# Mutating a minibinder against the pG1 domain of Rho GTPase-activating protein 5

The target was the pG1 pseudoGTPase domain of human Rho GTPase-activating protein 5.

Target sequence: STNIDKVNLFILGKDGLAQELANEIRTQSTDDEYALDGKIYELDLRPVDAKSPYFLSQLWTAAFKPHGCFCVFNSIESLSFIGEFIGKIRTEASQIRKDKYMANLPFTLILANQRDSISKNLPILRHQGQQLANKLQCPFVDVPAGTYPRKFNETQIKQALRGVLESVKHNLDV

Starting binder sequence: SEKAKEEAELVQDYANYMISKADPNNGVEAEIISLLRELVEAIKADEQGRMMFFEVFFTWWMEGDKEKALALLKRLKAYLKARGLQ

Here is the predicted structure of the unmutated complex.
């Protein structure tokens, strides 16, 4: 196969989590090419801290047009923050910018299931993450730690990517 | 530049939305409206001004902190005046 689809992904998180996920995905890539299910993708990953006052403007400038957004959390607080963010981004797209493409931007909620700080609250956090994803009508993926030194389980990262890449491929081909 | 044009359009859309949602009988919100109307064209014309305004909007919209947003908007006015844009 000679066709390589370019996919632009925002990754939103708090306290460096977005950058950690981006770094992990990049370590699974070869020369910015990500192989998944017999296809090769060029992934342009842009991690953004949820506290950044410039995230909204970065979404709307013509220099970058995202195909999807991963929202990664590891706590009840960060999950709540992400829920508010997604709601406001959708409101901004529909009511302020009146942009149907961005109003339908695919989001995926990712639980960064890291071993030490999260194990006490994991069942509650997983349940609330799934409930929020259902409410927002977006996929939820629980990504546990990988085999040392991997911070993220590769299989579950591929599951998260598979969901967004299939959605992007459908939209691009239509 | 095309980026500058898109940022200026975004500034305008954000300012319009803030004015449309502000309570003109609330002192802080009334002052925000007044400053937005005074400054919006100068903000759109200056790259740093646009960046400072995006922080104002984020504070107002995402953080819900109208007093902090007003303080940042006043700093933005001072910046524009120092640049001779106001």
């Amino acid at each position: 196969s000679t066709n390589i689809d370019k996919v632009n992904l925002f990754i939103l998180g708090k306290d460096g989590l977005a950058q950690e996920l981006a770094n992990e995905i990049r370590t699974q890539s070869t020369d910015d090419e990500y192989a998944l299910d017999g296809k090769i993708y060029e992934l342009d990953l842009r991690p953004v801290d949820a506290k950044s006052p410039y995230f909204l403007s970065q979404l709307w400038t013509a220099a970058f047009k995202p195909h999807g957004c991963f929202c990664v959390f590891n706590s009840i607080e960060s999950l709540s923050f992400i829920g508010e963010f997604i709601g406001k981004i959708r409101t901004e797209a529909s009511q302020i910018r009146k942009d149907k493409y961005m109003a339908n931007l695919p989001f995926t909620l990712i639980l960064a299931n890291q071993r030490d700080s999260i194990s006490k609250n994991l069942p509650i956090l997983r349940h609330q993450g799934q409930q929020l994803a259902n409410k927002l009508q977006c996929p939820f993926v629980d990504v546990p730690a990988g085999t040392y030194p991997r911070k993220f389980n590769e299989t579950q990262i591929k599951q998260a990517l598979r969901g967004v890449l299939e959605s992007v491929k459908h939209n691009l081909d239509v | 530049s095309e980026k500058a044009k898109e940022e200026a359009e975004l500034v305008q859309d954000y300012a319009n939305y803030m004015i449309s949602k502000a309570d003109p009988n609330n002192g802080v919100e009334a002052e925000i409206i007044s400053l937005l109307r005074e400054l919006v064209e100068a903000i759109k014309a200056d790259e740093q001004g646009r960046m400072m305004f995006f922080e104002v909007f984020f504070t107002w919209w995402m953080e819900g902190d109208k007093e902090k947003a007003l303080a940042l908007l006043k700093r933005l006015k001072a910046y524009l005046k120092a640049r001779g844009l106001q």

All structures and effects reported here were predicted by a structural model and, though plausible, have not been verified by experiment.

## Helix 1 and the aromatic face of helix 3

Round 1 introduced E6N+D13Q into binder helix 1, where E6 grazed target W60, T61 and A62, and D13 formed a salt bridge with target R97. Predicted affinity decreased, and the starting design remained the parent sequence. The mutant could not be placed reliably on the target. Losing the charge that paired with R97 may have contributed, but the two mutations were not separated.

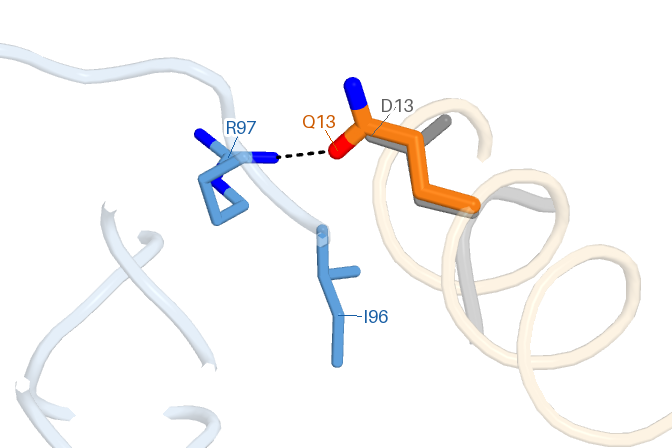
D13Q near target I96 and R97, with the old side chain in gray, the new one in orange and target residues in blue. Throughout, dashed lines are the polar contacts of just the one model drawn; the text goes by what most predictions agree on, which may be fewer bonds.

Round 2 tested Y14M+F58Y. Binder Y14, in helix 1, hydrogen-bonded to target E92 and lay against E92 and I96, while binder F58, in helix 3, rested on target S52, P53 and F85. The pair was predicted to be very harmful. No dependable binding mode emerged, so contacts could not show which mutation was responsible.

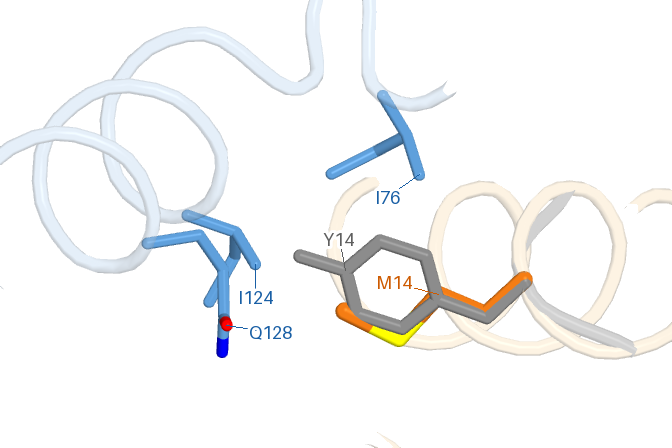
Y14M with target I76, I124 and Q128, the old binder superimposed on the new pose.

Round 3 replaced the same two aromatic contacts through Y14W+F58M. Predicted affinity decreased sharply, and the binder's position was uncertain. A bulkier ring without the hydroxyl at position 14, or a flexible chain in place of the ring at 58, could have disturbed the fit.

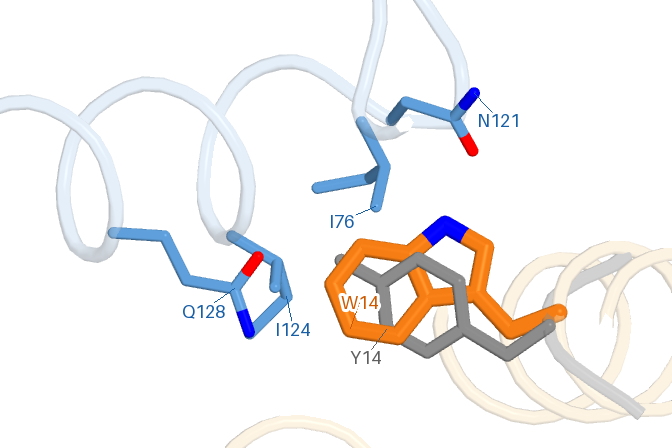
Y14W with target I76, N121, I124 and Q128, the old binder overlaid on the new pose.

In round 4, E6T+M51W altered two peripheral binder residues: E6, near target W60 to A62, and M51 in helix 3, which brushed target Y54. A large decrease in predicted affinity followed, with no trustworthy pose. Tryptophan may have been too bulky for this edge, or the β-branched threonine may have suited helix 1 poorly.

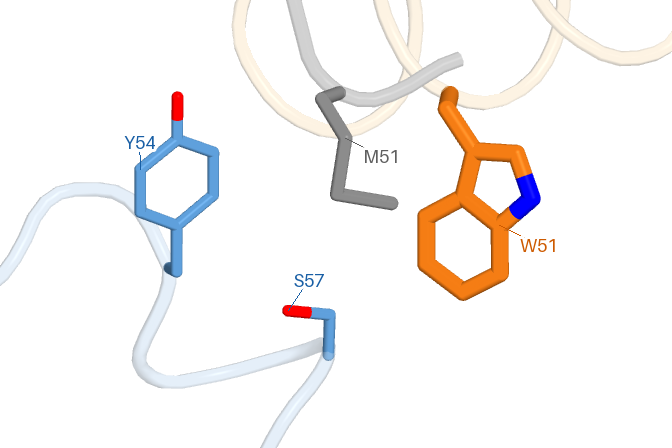
M51W beside target Y54 and S57.

Round 5 combined Y14M+F58H, removing the tyrosine that bonded to target E92 and changing the ring that met target P53 and F85. This was predicted to be harmful. The modelled complex was too uncertain to explain why, although histidine is smaller and more polar than phenylalanine and may have matched that largely nonpolar patch less well.

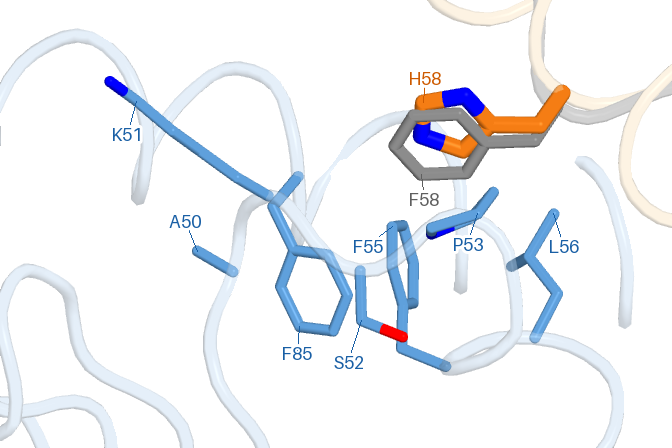
F58H among target A50, K51, S52, P53, F55, L56 and F85.

Round 6 changed two rings of helix 3 with F58Y+W61F. Binder F58 sat against target S52, P53 and F85, and binder W61 contacted target K88 and T91, with a backbone hydrogen bond to K88. Predicted affinity decreased steeply. Although both mutations were chemically conservative, the mutant had no well-defined placement from which to read a cause.

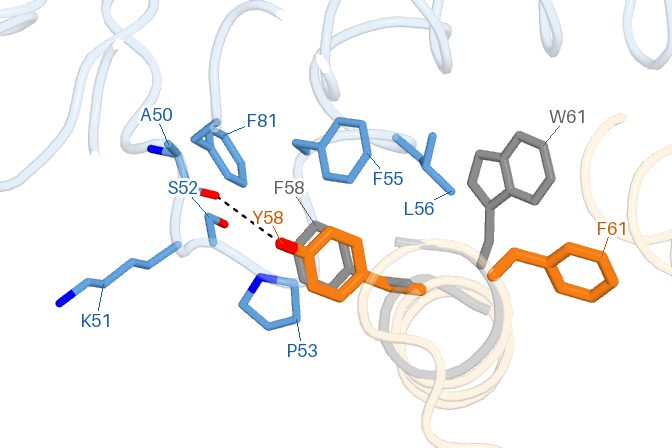
F58Y+W61F with target A50 to P53, F55, L56 and F81.

Round 7 made F58Y alone, adding a hydroxyl to the ring that lay on target S52, P53 and F85. Predicted affinity increased, and the mutant became the parent sequence. Binder Y58 hydrogen-bonded to the backbone of target A50 and K51 and lay along K51, S52 and P53. Loops often leave backbone groups exposed, and the hydroxyl probably took advantage of these while the ring stayed against the proline.

This result also clarified rounds 2 and 6. Each differed from the new parent sequence by a single mutation, so Y14M and W61F were each predicted to be very harmful in this background.

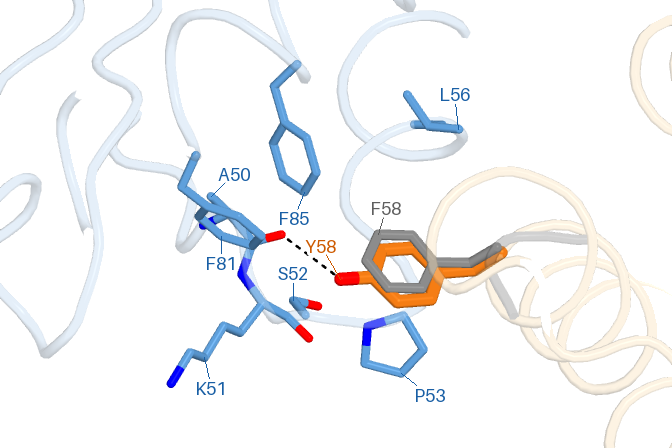
F58Y alongside target A50 to P53, L56, F81 and F85.

## The helix 1 contacts with target T61, E92 and R97

Round 8 introduced E6A+A71E. Binder E6 only skimmed target T61, and binder A71, in helix 4, had no persistent contact with the target. The pair was predicted to be slightly helpful, and both mutations were carried forward. Binder A6 settled against target T61, while E71 still had no stable partner on the target. Alanine's small size and preference for helices could explain the gain, but an indirect effect of E71 could not be excluded.

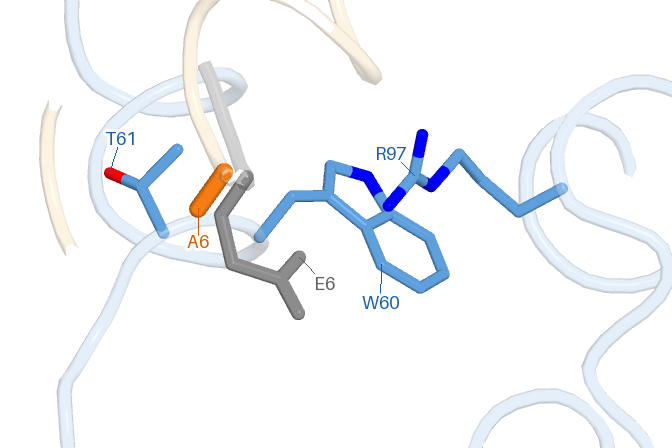
E6A near target W60, T61 and R97.

Round 9 applied D13L+Y14S to the binder residues that made the salt bridge to target R97 and the contacts with target E92 and I96. Predicted affinity decreased greatly, and no convincing pose was found. Leucine cannot pair with arginine's charge, and serine covers far less surface than tyrosine, so either loss may have mattered.

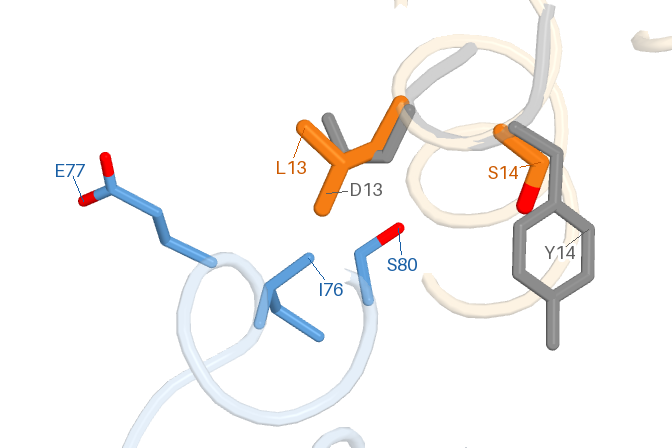
D13L+Y14S with target I76, E77 and S80, the old binder superimposed on the new pose.

## The helix 3 contacts with target L56 and K88

Round 10 tested M62L at a binder residue lying against target L56, F85 and K88. The mutation was predicted to be harmful and was not kept. Leucine touched the same residues, and new packing appeared between binder D13 and target R97, and from binder F54 and Y58 to target Y54. However, binder F57 lost target L56, and binder W61 lost its backbone hydrogen bond with target K88. The branched leucine probably shifted its neighbours in a space to which the more flexible methionine could adapt.

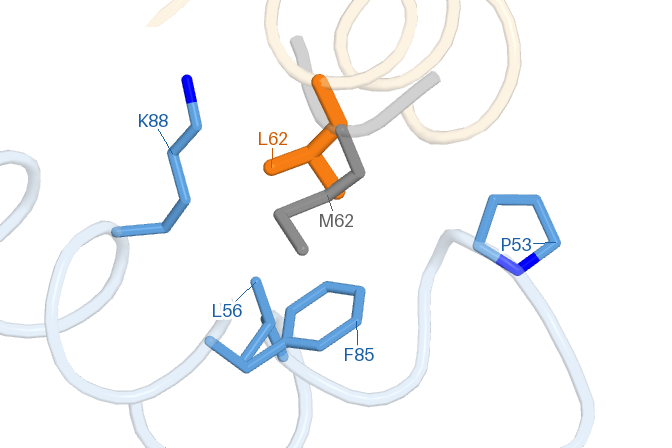
M62L among target P53, L56, F85 and K88.

In round 11, W61H replaced the binder tryptophan that contacted target K88 and T91. Predicted affinity decreased, leaving the parent sequence as it was. Histidine kept the backbone hydrogen bond and rested against target K88 and E92, but binder F57 again parted from target L56. Together with W61F, this suggested that a single aromatic ring was too small to stand in for tryptophan.

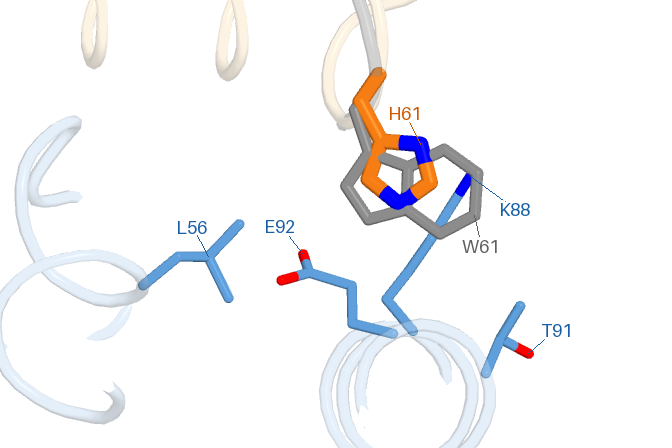
W61H with target L56, K88, T91 and E92.

## Helix 1 between target W60 and E92

Round 12 introduced Y14M+A22L. Binder Y14 held its hydrogen bond to target E92 and its packing with E92 and I96, whereas A22, in a binder loop, made no lasting target contact. Predicted affinity increased, and both mutations entered the parent sequence. Binder M14 lay against target W60, while L22 did not steadily engage the target. Binder Y17 took over the hydrogen bond to target E92 and met target Q95, which also gained a hydrogen bond from binder K21. Contacts were lost between binder W61 and target T91, and between binder M62 and target L56.

Methionine packs well against aromatic rings, and removing the tyrosine may have opened E92 to Y17. Yet Y14M could not take the credit alone, since it was also present in rounds 2 and 5. The round 2 mutant differed from this one only at binder positions 6, 22 and 71, so M14 apparently depended on one or more of them, in a way the contacts did not explain.

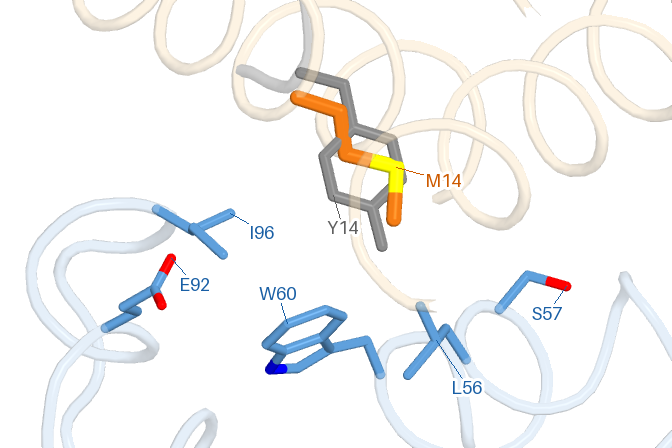
Y14M among target L56, S57, W60, E92 and I96.

## Helix 3 along target A50 to S57

Round 13 made M51W+F54S, where binder M51 now rested on target Y54 and binder F54 on target S57. The combination was predicted to be strongly harmful, and it left the binder without a reliable pose. Both mutants carrying W51 had now fared badly, consistent with crowding, but removal of the F54 ring was an equally plausible cause here.

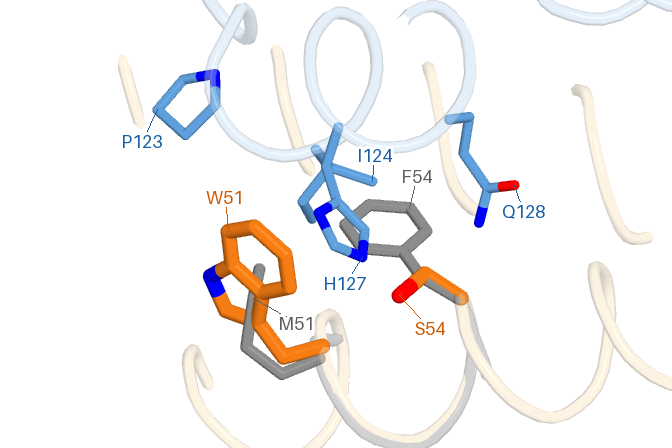
M51W+F54S with target P123, I124, H127 and Q128, the old binder overlaid on the new pose.

Round 14 restored two starting residues with A6E+Y58F. In the parent sequence, A6 made only glancing contact with target T61, while Y58 hydrogen-bonded to the backbone of target A50 and lay on target P53 and F55. The pair was predicted to be harmless but of no clear benefit, and it was not carried forward. Binder E6 reached target A62 and bonded to the backbone of A63, and binder F58 contacted target P53, F55 and F81. Binder D13 and M14 gained packing with target R97 and L56, respectively, while binder L10 lost target T61. The new contacts may have offset the missing tyrosine hydrogen bond, or that bond may have mattered less in this background.

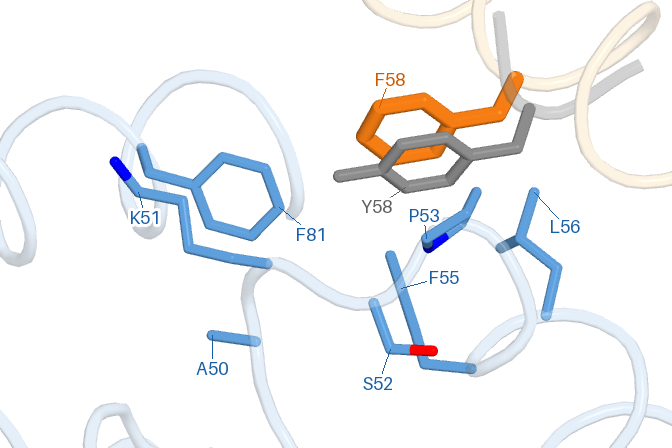
Y58F beside target A50 to P53, F55, L56 and F81.

## The interface as a whole

The best design was the one from round 12, carrying E6A+Y14M+A22L+F58Y+A71E. Its predicted affinity was far higher than that of the starting design, and its interface was modelled with moderate confidence.

Final binder sequence: SEKAKAEAELVQDMANYMISKLDPNNGVEAEIISLLRELVEAIKADEQGRMMFFEVFYTWWMEGDKEKALELLKRLKAYLKARGLQ

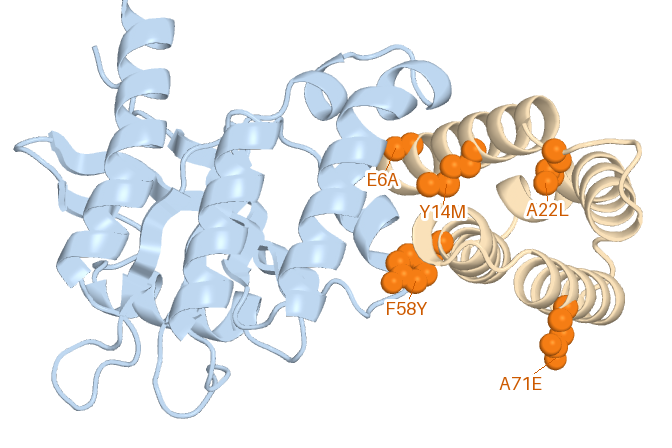
The final complex, with the target in pale blue, the binder in pale orange and side chains that differ from the start as orange spheres.

The predictions favored a binder presenting two helices of hydrophobic and aromatic side chains, supported by a few polar contacts. On helix 1, these were an acidic residue at 13 to pair with target R97, and methionine at 14 against target W60, although the methionine succeeded only alongside A6, L22 and E71. Binder L10 lay across target S57, W60, T61 and R97, and binder Y17 and K21 hydrogen-bonded to target E92 and Q95, respectively, but these three positions were never varied.

On helix 3, the predictions favored tryptophan at 61, spanning target L56, K88, I89, E92 and I96, and flexible methionine at 62 against target F81, F85 and K88. Position 58 did best with a six-membered aromatic ring on target P53. Tyrosine added a bond to the target's loop backbone, while phenylalanine was comparable when restored together with E6. Binder M51, F54, E55 and F57 completed this face, meeting target Y54, S57, P53 and L56, respectively.

The clearest changes to avoid were smaller rings at binder position 61 and leucine at 62. On the weaker evidence of paired mutations, the predictions also disfavored neutralizing D13, serine or tryptophan at 14, tryptophan at 51, serine at 54, and methionine or histidine at 58.